Q: The target is a DUF4258 domain-containing protein from Candidatus Daviesbacteria.

Target sequence: MKIVFTDHLLTRLKQRKISRNIVKEIFNQSLENYWDNLRNRHIVIGEVLYQGKYRKVMVAYDIIEKRIEAVTIHPITETEIKHRLQSGRWNYEKSKRKES

Starting nanobody, numbered sequentially: QVQLVESGGGLVQPGRSLRLSCAASGYTYTPFLMAWYRQAPGKQRELVASILNNGYTYYADSVKGRFTISRDNGKNTVYLQMNSLKPEDTAVYYCNVGFNDYWGQGTQVTVSS

Folding the sequences together gives this model.
Amino acid sequence: MKIVFTDHLLTRLKQRKISRNIVKEIFNQSLENYWDNLRNRHIVIGEVLYQGKYRKVMVAYDIIEKRIEAVTIHPITETEIKHRLQSGRWNYEKSKRKES
Amino acid sequence: QVQLVESGGGLVQPGRSLRLSCAASGYTYTPFLMAWYRQAPGKQRELVASILNNGYTYYADSVKGRFTISRDNGKNTVYLQMNSLKPEDTAVYYCNVGFNDYWGQGTQVTVSS
């Protein structure tokens, strides 16, 4: 299984000066996982170096057969995450570091 | 320092079952992706099945309905239950964790009368 970058993601990486390796690192961490009910997409969050500071960065992705299609990337705050959960836009997805 | 150890291979008759295991060590996080590949002599390595930490699974068409992938995130272990084995399933089976290019030693599965 492989990660494929959409043209939109590539544009975002340039605009935000994020290396492609950061996308792979976010998936490898997989610290938080959500489903976006508005966009019908998966969300993965990692803590990565962004503009000189470690912070949470999200990647939105689709699963297409044997590939992951990464669609967009941007930093996200705890307040923004909380809002999306409280509004029902995002739901928790199954991803447990310790609980299986 | 990630280490992958496959086990559970062997020689079996057609129609029988085997269960493969792969333990991953050296990971800080629960792996996003765990997968099984296989390589028969003279052929390219092919994806057999994969499982994401969100529960999504993928199966190659040749094994659908016969093989089941599962994972135990508490042990960082992925399993492949192989039922109704056929001679064409004969291969070295490799597990893969995350998106790295490193492979363990593999475990041989031989299906023969």
């Amino acid at each position: 299984m492989k990660i494929v970058f959409t043209d939109h993601l590539l544009t975002r990486l340039k605009q935000r000066k994020i290396s492609r390796n950061i996308v792979k690192e976010i998936f490898n961490q997989s610290l938080e996982n959500y489903w976006d009910n508005l966009r019908n997409r998966h969300i993965v969050i990692g803590e990565v170096l962004y503009q000189g500071k470690y912070r949470k960065v999200m990647v939105a992705y689709d699963i297409i057969e044997k590939r992951i299609e990464a669609v967009t990337i941007h930093p996200i705050t705890e307040t923004e995450i909380k809002h999306r959960l409280q509004s029902g836009r995002w739901n928790y997805e199954k991803s447990k570091r310790k609980e299986s | 320092q990630v280490q992958l150890v496959e086990s559970g291979g062997g020689l079996v008759q057609p129609g029988r079952s085997l269960r493969l295991s792969c333990a991953a060590s050296g990971y800080t996080y629960t792996p996003f992706l765990m997968a099984w590949y296989r390589q028969a002599p003279g052929k390219q390595r092919e994806l057999v099945a994969s499982i994401l930490n969100n529960g999504y699974t993928y199966y190659a068409d040749s094994v659908k309905g016969r093989f089941t992938i599962s994972r135990d995130n508490g042990k960082n272990t992925v399993y492949l239950q192989m039922n109704s084995l056929k001679p064409e399933d004969t291969a070295v089976y490799y597990c893969n964790v995350g998106f790295n290019d490193y492979w363990g030693q593999g475990t041989q599965v031989t299906v023969s009368s």

A: All structures and binding outcomes here are computational estimates, and none has been measured.

Q: What's the likely effect of T30S+G98N+N100L on the nanobody? T30 in CDR1 grazes target N28 and Q29; in CDR3, G98 grazes target N28 and N100 has no steady partner.

A: A predicted loss in binding. N98 hydrogen-bonds to target N28, S30 brushes target K96, and L100 finds no partner. Binder F99 loses its packing against target F27, which may outweigh the new bond.

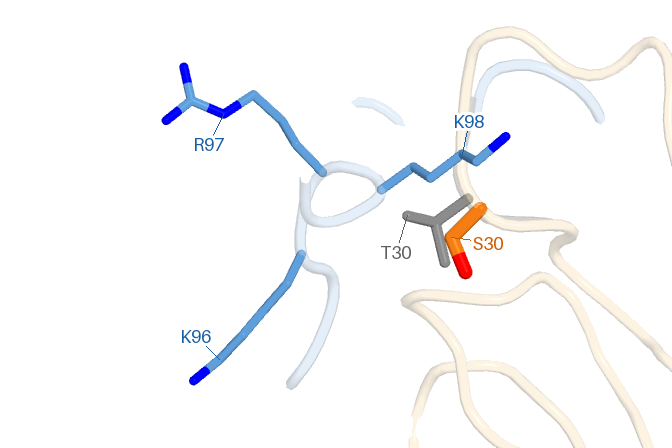
T30S near target K96, R97 and K98, with the old side chain gray, the new one orange and target residues blue. These views use one predicted model apiece and draw its polar contacts as dashes; the text counts only contacts that most of the models share.

Q: Does Y58I+G98R lose or gain affinity? Y58 in CDR2 rests against target E65 and K66, and G98 lies near target N28.

A: It is predicted to lose a great deal, with no reliable binding pose. Isoleucine may not replace the ring's broad surface, or arginine may crowd the space glycine leaves.

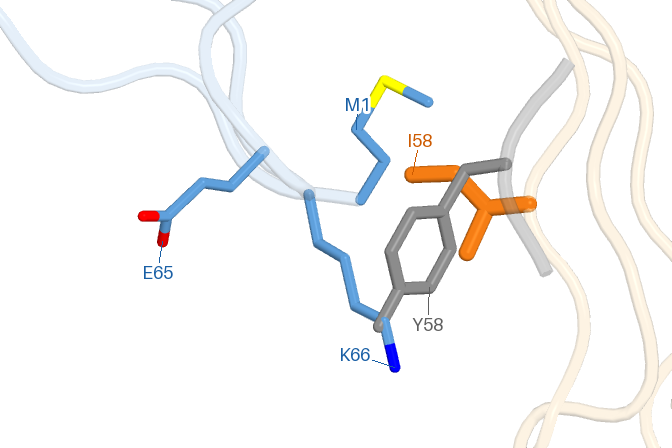
Y58I beside target M1, E65 and K66.

Q: What does T28Y+G98E+F99Y do to affinity? Binder T28 has no steady contact, G98 skims target N28, and F99 sits against target K2, I3, F27 and I68.

A: It reduces predicted affinity sharply, and the placement becomes uncertain. A charge and a hydroxyl beside a largely hydrophobic patch could both be costly.

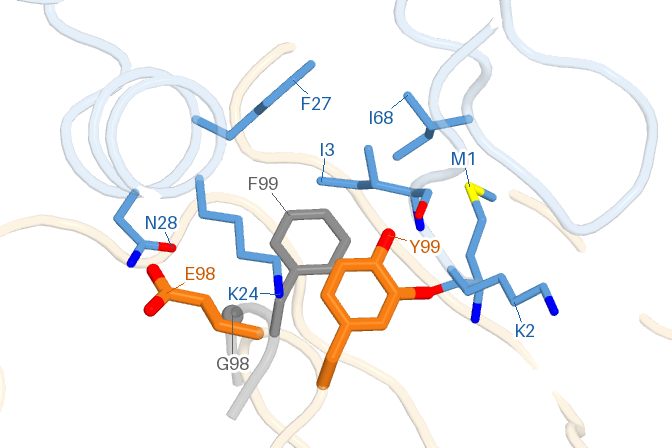
F99Y and G98E near target I3, F27, N28 and I68.

Q: What's the likely effect of Y29R+L52Y+N53I? Y29 in CDR1 lies on target Q29 and L31; in CDR2, L52 contacts target I63 and N53 hydrogen-bonds to target S30.

A: Binding is predicted to weaken. Y52 reaches target M1, I63 and I68, and binder N54 gains a hydrogen bond to target Y61. But R29 keeps only target L31, isoleucine cannot make the S30 bond, and binder Y56 loses its bond to target E65's backbone. These losses may outweigh the gains.

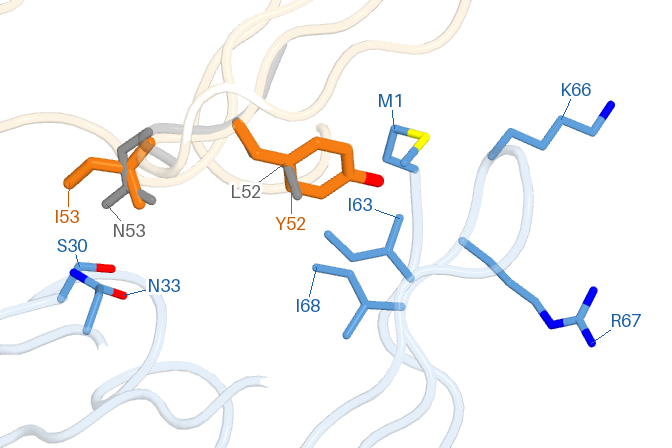
L52Y and N53I near target M1, S30, I63 and I68.

Q: Does L33G+L52V+Y58R gain or lose affinity? L33 in CDR1 touches target M1, L52 touches target I63, and Y58 touches target E65 and K66.

A: It is expected to lose heavily, and no dependable pose emerges. Shrinking both leucines probably strips away hydrophobic packing, while arginine brings positive charge near target K66.

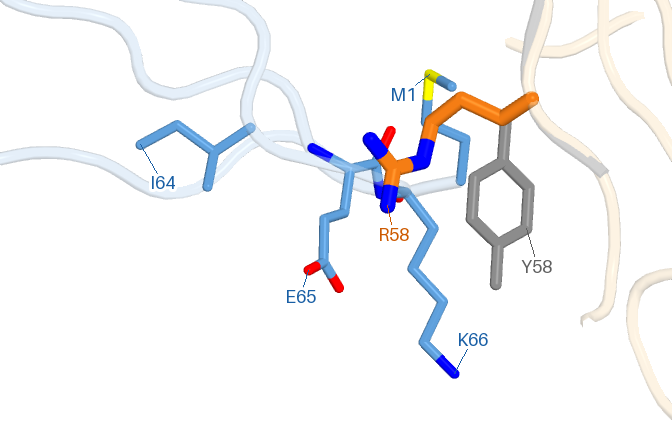
Y58R near target E65 and K66, with the mutant laid onto the earlier design's pose.

Q: What does T30I+L33Y do to affinity? T30 brushes target N28 and Q29, and L33 leans on target M1.

A: It leaves predicted affinity about the same, so the parent sequence stays. I30 lies against target R97 and K98, and Y33 adds a hydrogen bond to target M1's backbone. Binder F99 gains target M1 but loses K2 and F27, so the changes may cancel.

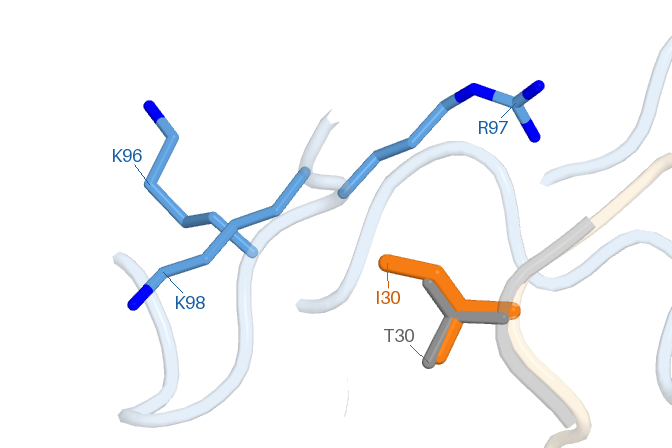
T30I beside target K96, R97 and K98.

Q: What's the likely effect of T30I+L33M, replacing those same residues?

A: A predicted gain in binding, and this mutant becomes the parent sequence. I30 only grazes target N28, and M33 still contacts target M1, so the contacts explain little. Only position 33 differs from the previous mutant, suggesting that flexible methionine fits there better than tyrosine.

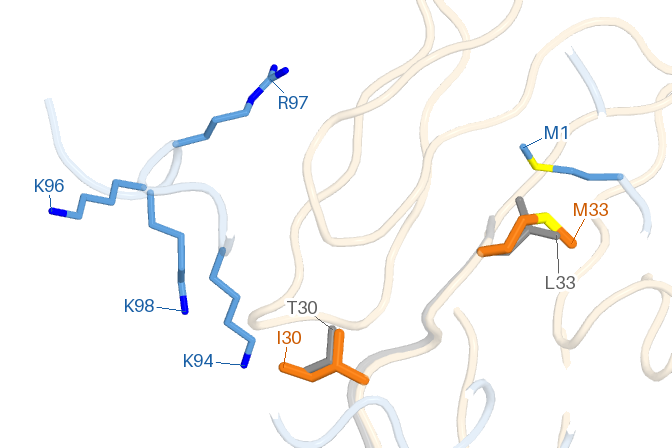
T30I and L33M with target M1, K96, R97 and K98.

Q: Does I30V+Y56K lose or gain affinity? I30 skims target N28, while Y56 in CDR2 contacts target I63 and hydrogen-bonds to target E65's backbone.

A: It loses affinity in the prediction. V30 brushes target Q29 and S30, and K56 keeps target I63 but drops the backbone bond. Despite small CDR3 gains, a thin, charged side chain may cover I63 less well than a ring.

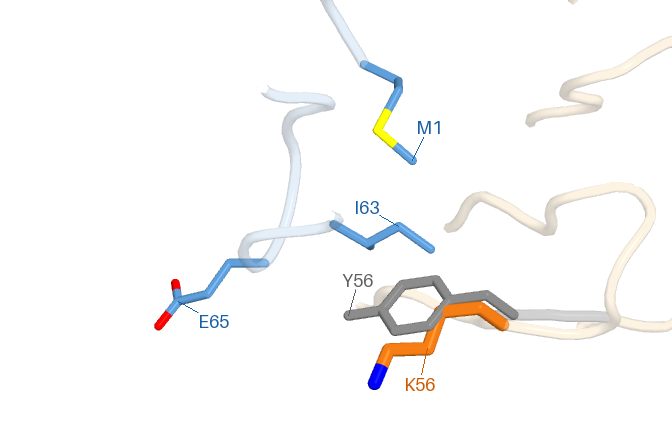
Y56K near target M1, I63 and E65.

Q: What does Y29K+N53Y+Y58E do to affinity? Y29 covers target N28, Q29 and L31, N53 bonds to target S30, and Y58 meets target E65 and K66.

A: It reduces modelled affinity. Y53 hydrogen-bonds to target Y61 and E93, and E58 to target M1's backbone. However, binder Y37 loses its own bond to that backbone, the S30 bond goes, and K29 makes only glancing contact. The new bonds apparently don't repay those losses.

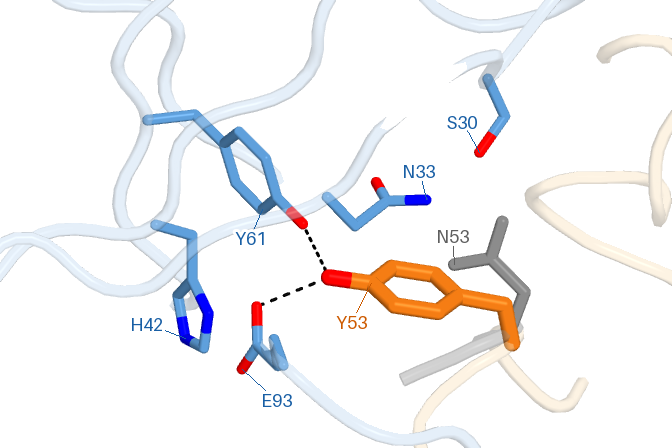
N53Y among target S30, N33, Y61 and E93.

Q: What's the likely effect of N54H+Y56W+F99V? N54 in CDR2 touches target E93, Y56 holds target I63 and E65's backbone, and F99 touches target K2, I3 and I68.

A: Binding is predicted to strengthen, and all three mutations enter the parent sequence. H54 keeps target E93 and hydrogen-bonds to target Y61, W56 spans target M1 and I63, and V99 settles against target I3, F27 and N28. Binder M33 also reaches target I3. A closer hydrophobic fit may offset losing the E65 bond and binder D101's salt bridge to target K24, though no mutation can be credited alone.

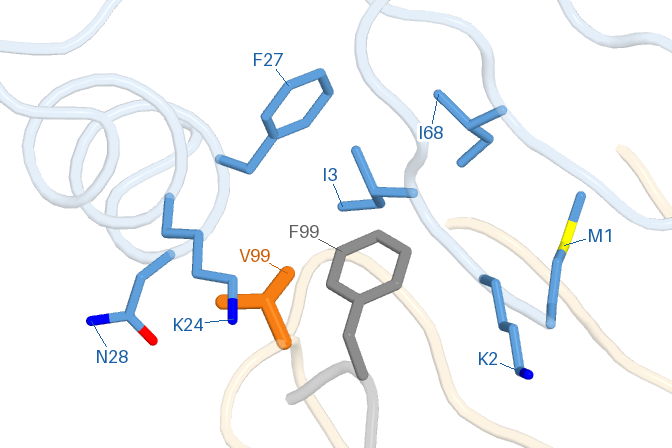
F99V near target I3, F27, N28 and I68.

Q: Does F32V+V99N gain or lose affinity? F32 in CDR1 nestles among target F27, S30, Y61 and I68, and V99 contacts target I3, F27 and N28.

A: It is predicted to lose a lot, with no trustworthy pose. Valine probably underfills the ring's space, and asparagine puts a polar group against hydrophobic surface.

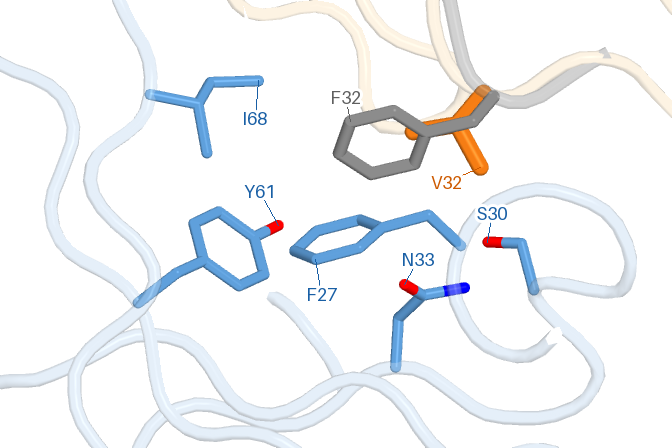
F32V near target F27, Y61 and I68, with the mutant laid onto the earlier design's pose.

Q: What does Y29S+Y58K do to affinity? Y29 lies on target Q29 and L31, and Y58 on target E65 and K66.

A: It cuts predicted affinity steeply, leaving the pose unresolved. Both flat aromatic surfaces disappear, and lysine may also be repelled by target K66.

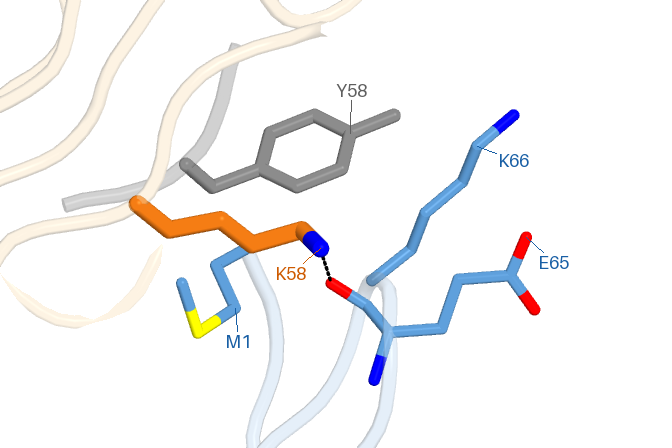
Y58K beside target M1, E65 and K66.

Q: What's the likely effect of I30L+N53Y? I30 grazes target N28, and N53 hydrogen-bonds to target S30.

A: A large predicted loss in binding. L30 brushes target S30 and S95, while Y53 rests on target N33 and S95 without the S30 bond. Binder W56 loses target M1, suggesting that the bulky ring shifts CDR2.

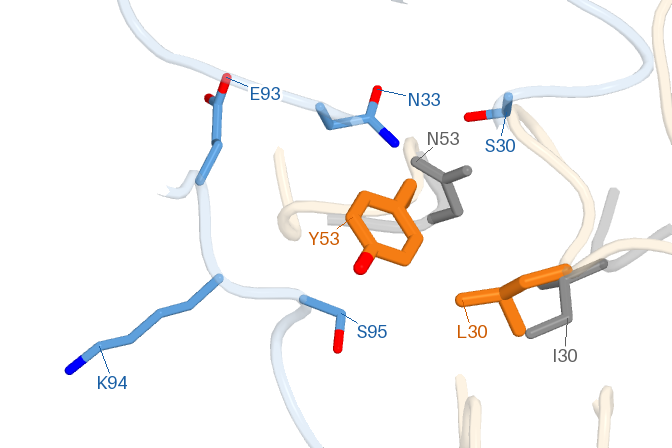
N53Y and I30L near target S30, N33 and S95.

Q: Does F32W+V99L lose or gain affinity? F32 contacts target F27, S30, Y61 and I68, and V99 contacts target I3, F27 and N28.

A: It loses considerable predicted affinity. W32 adds target I3 and a hydrogen bond to target Y61, and L99 trades target N28 for K24. Yet binder M33, S50 and L52 lose target I3, M1 and I63 respectively, as though the larger side chains prop the interface open.

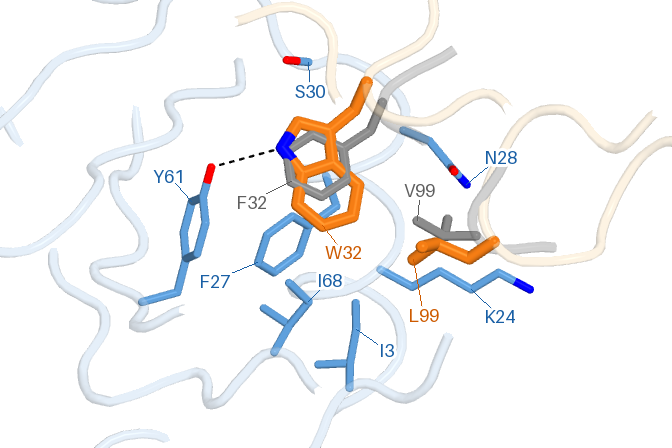
F32W and V99L near target I3, F27, Y61 and I68.

Q: What does Y29R+G55I do to affinity? Y29 covers target Q29 and L31, and G55 in CDR2 skims target S95.

A: It greatly reduces expected affinity, and no convincing pose forms. Arginine may cover L31 poorly, and branched isoleucine may strain a turn that suits glycine.

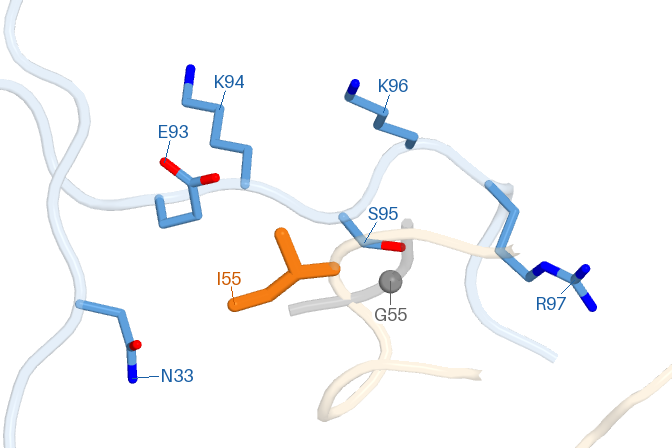
G55I near target E93, S95 and R97.

Q: What's the likely effect of Y29R+F32A+L52Y? Y29 contacts target Q29 and L31, F32 sits among target F27, S30, Y61 and I68, and L52 touches target I63 and I68.

A: Binding is expected to weaken greatly, with the placement in doubt. Y29R and L52Y appeared earlier in a mutant that kept a pose, so the hole left by alanine is a suspect, though the background differs.

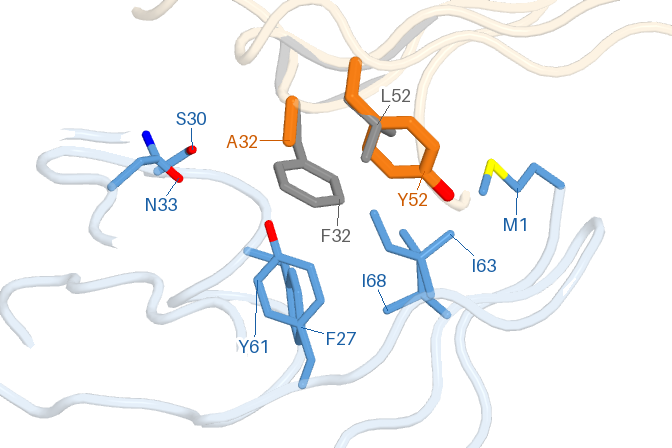
L52Y and F32A near target F27, Y61 and I63, with the mutant laid onto the earlier design's pose.

Q: Which design comes out best?

A: The one carrying T30I+L33M+N54H+Y56W+F99V. It is predicted to bind far better than the start, with a confidently modelled interface.

Final sequence: QVQLVESGGGLVQPGRSLRLSCAASGYTYIPFMMAWYRQAPGKQRELVASILNHGWTYYADSVKGRFTISRDNGKNTVYLQMNSLKPEDTAVYYCNVGVNDYWGQGTQVTVSS

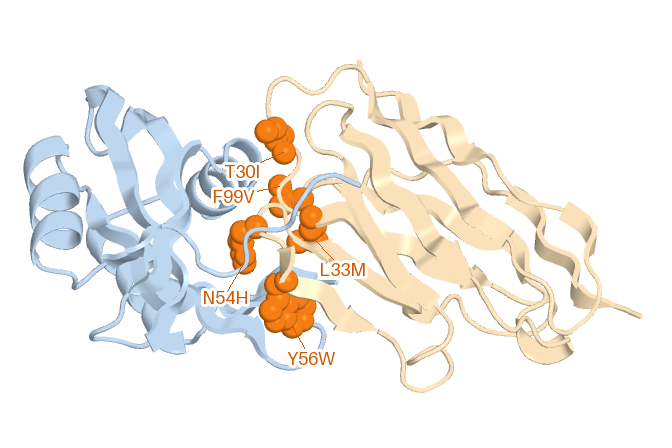
The final complex, target pale blue and binder pale orange, with side chains that differ from the start as orange spheres.

Q: What does this target want from a binder?

A: The predictions favor snug hydrophobic coverage of target M1, I3, F27, Y61, I63 and I68. The binder supplies it with phenylalanine at 32, flexible methionine at 33, leucine at 52, tryptophan at 56 and compact valine at 99. Around this core, they favor tyrosines at 29, over target Q29 and L31, and at 58, against target E65 and K66. Hydrogen bonds run from binder Y37 to target M1's backbone, N53 to target S30, and H54 to target Y61.

Because mutations came in groups, individual preferences remain inferences. The predictions argue against replacing binder Y29, Y56 or Y58 with charged residues, shrinking F32, enlarging 32 and 99 together, making 99 polar, or putting bulk at 53, 55 or 98. They give little reward for a new hydrogen bond that comes at the cost of existing packing.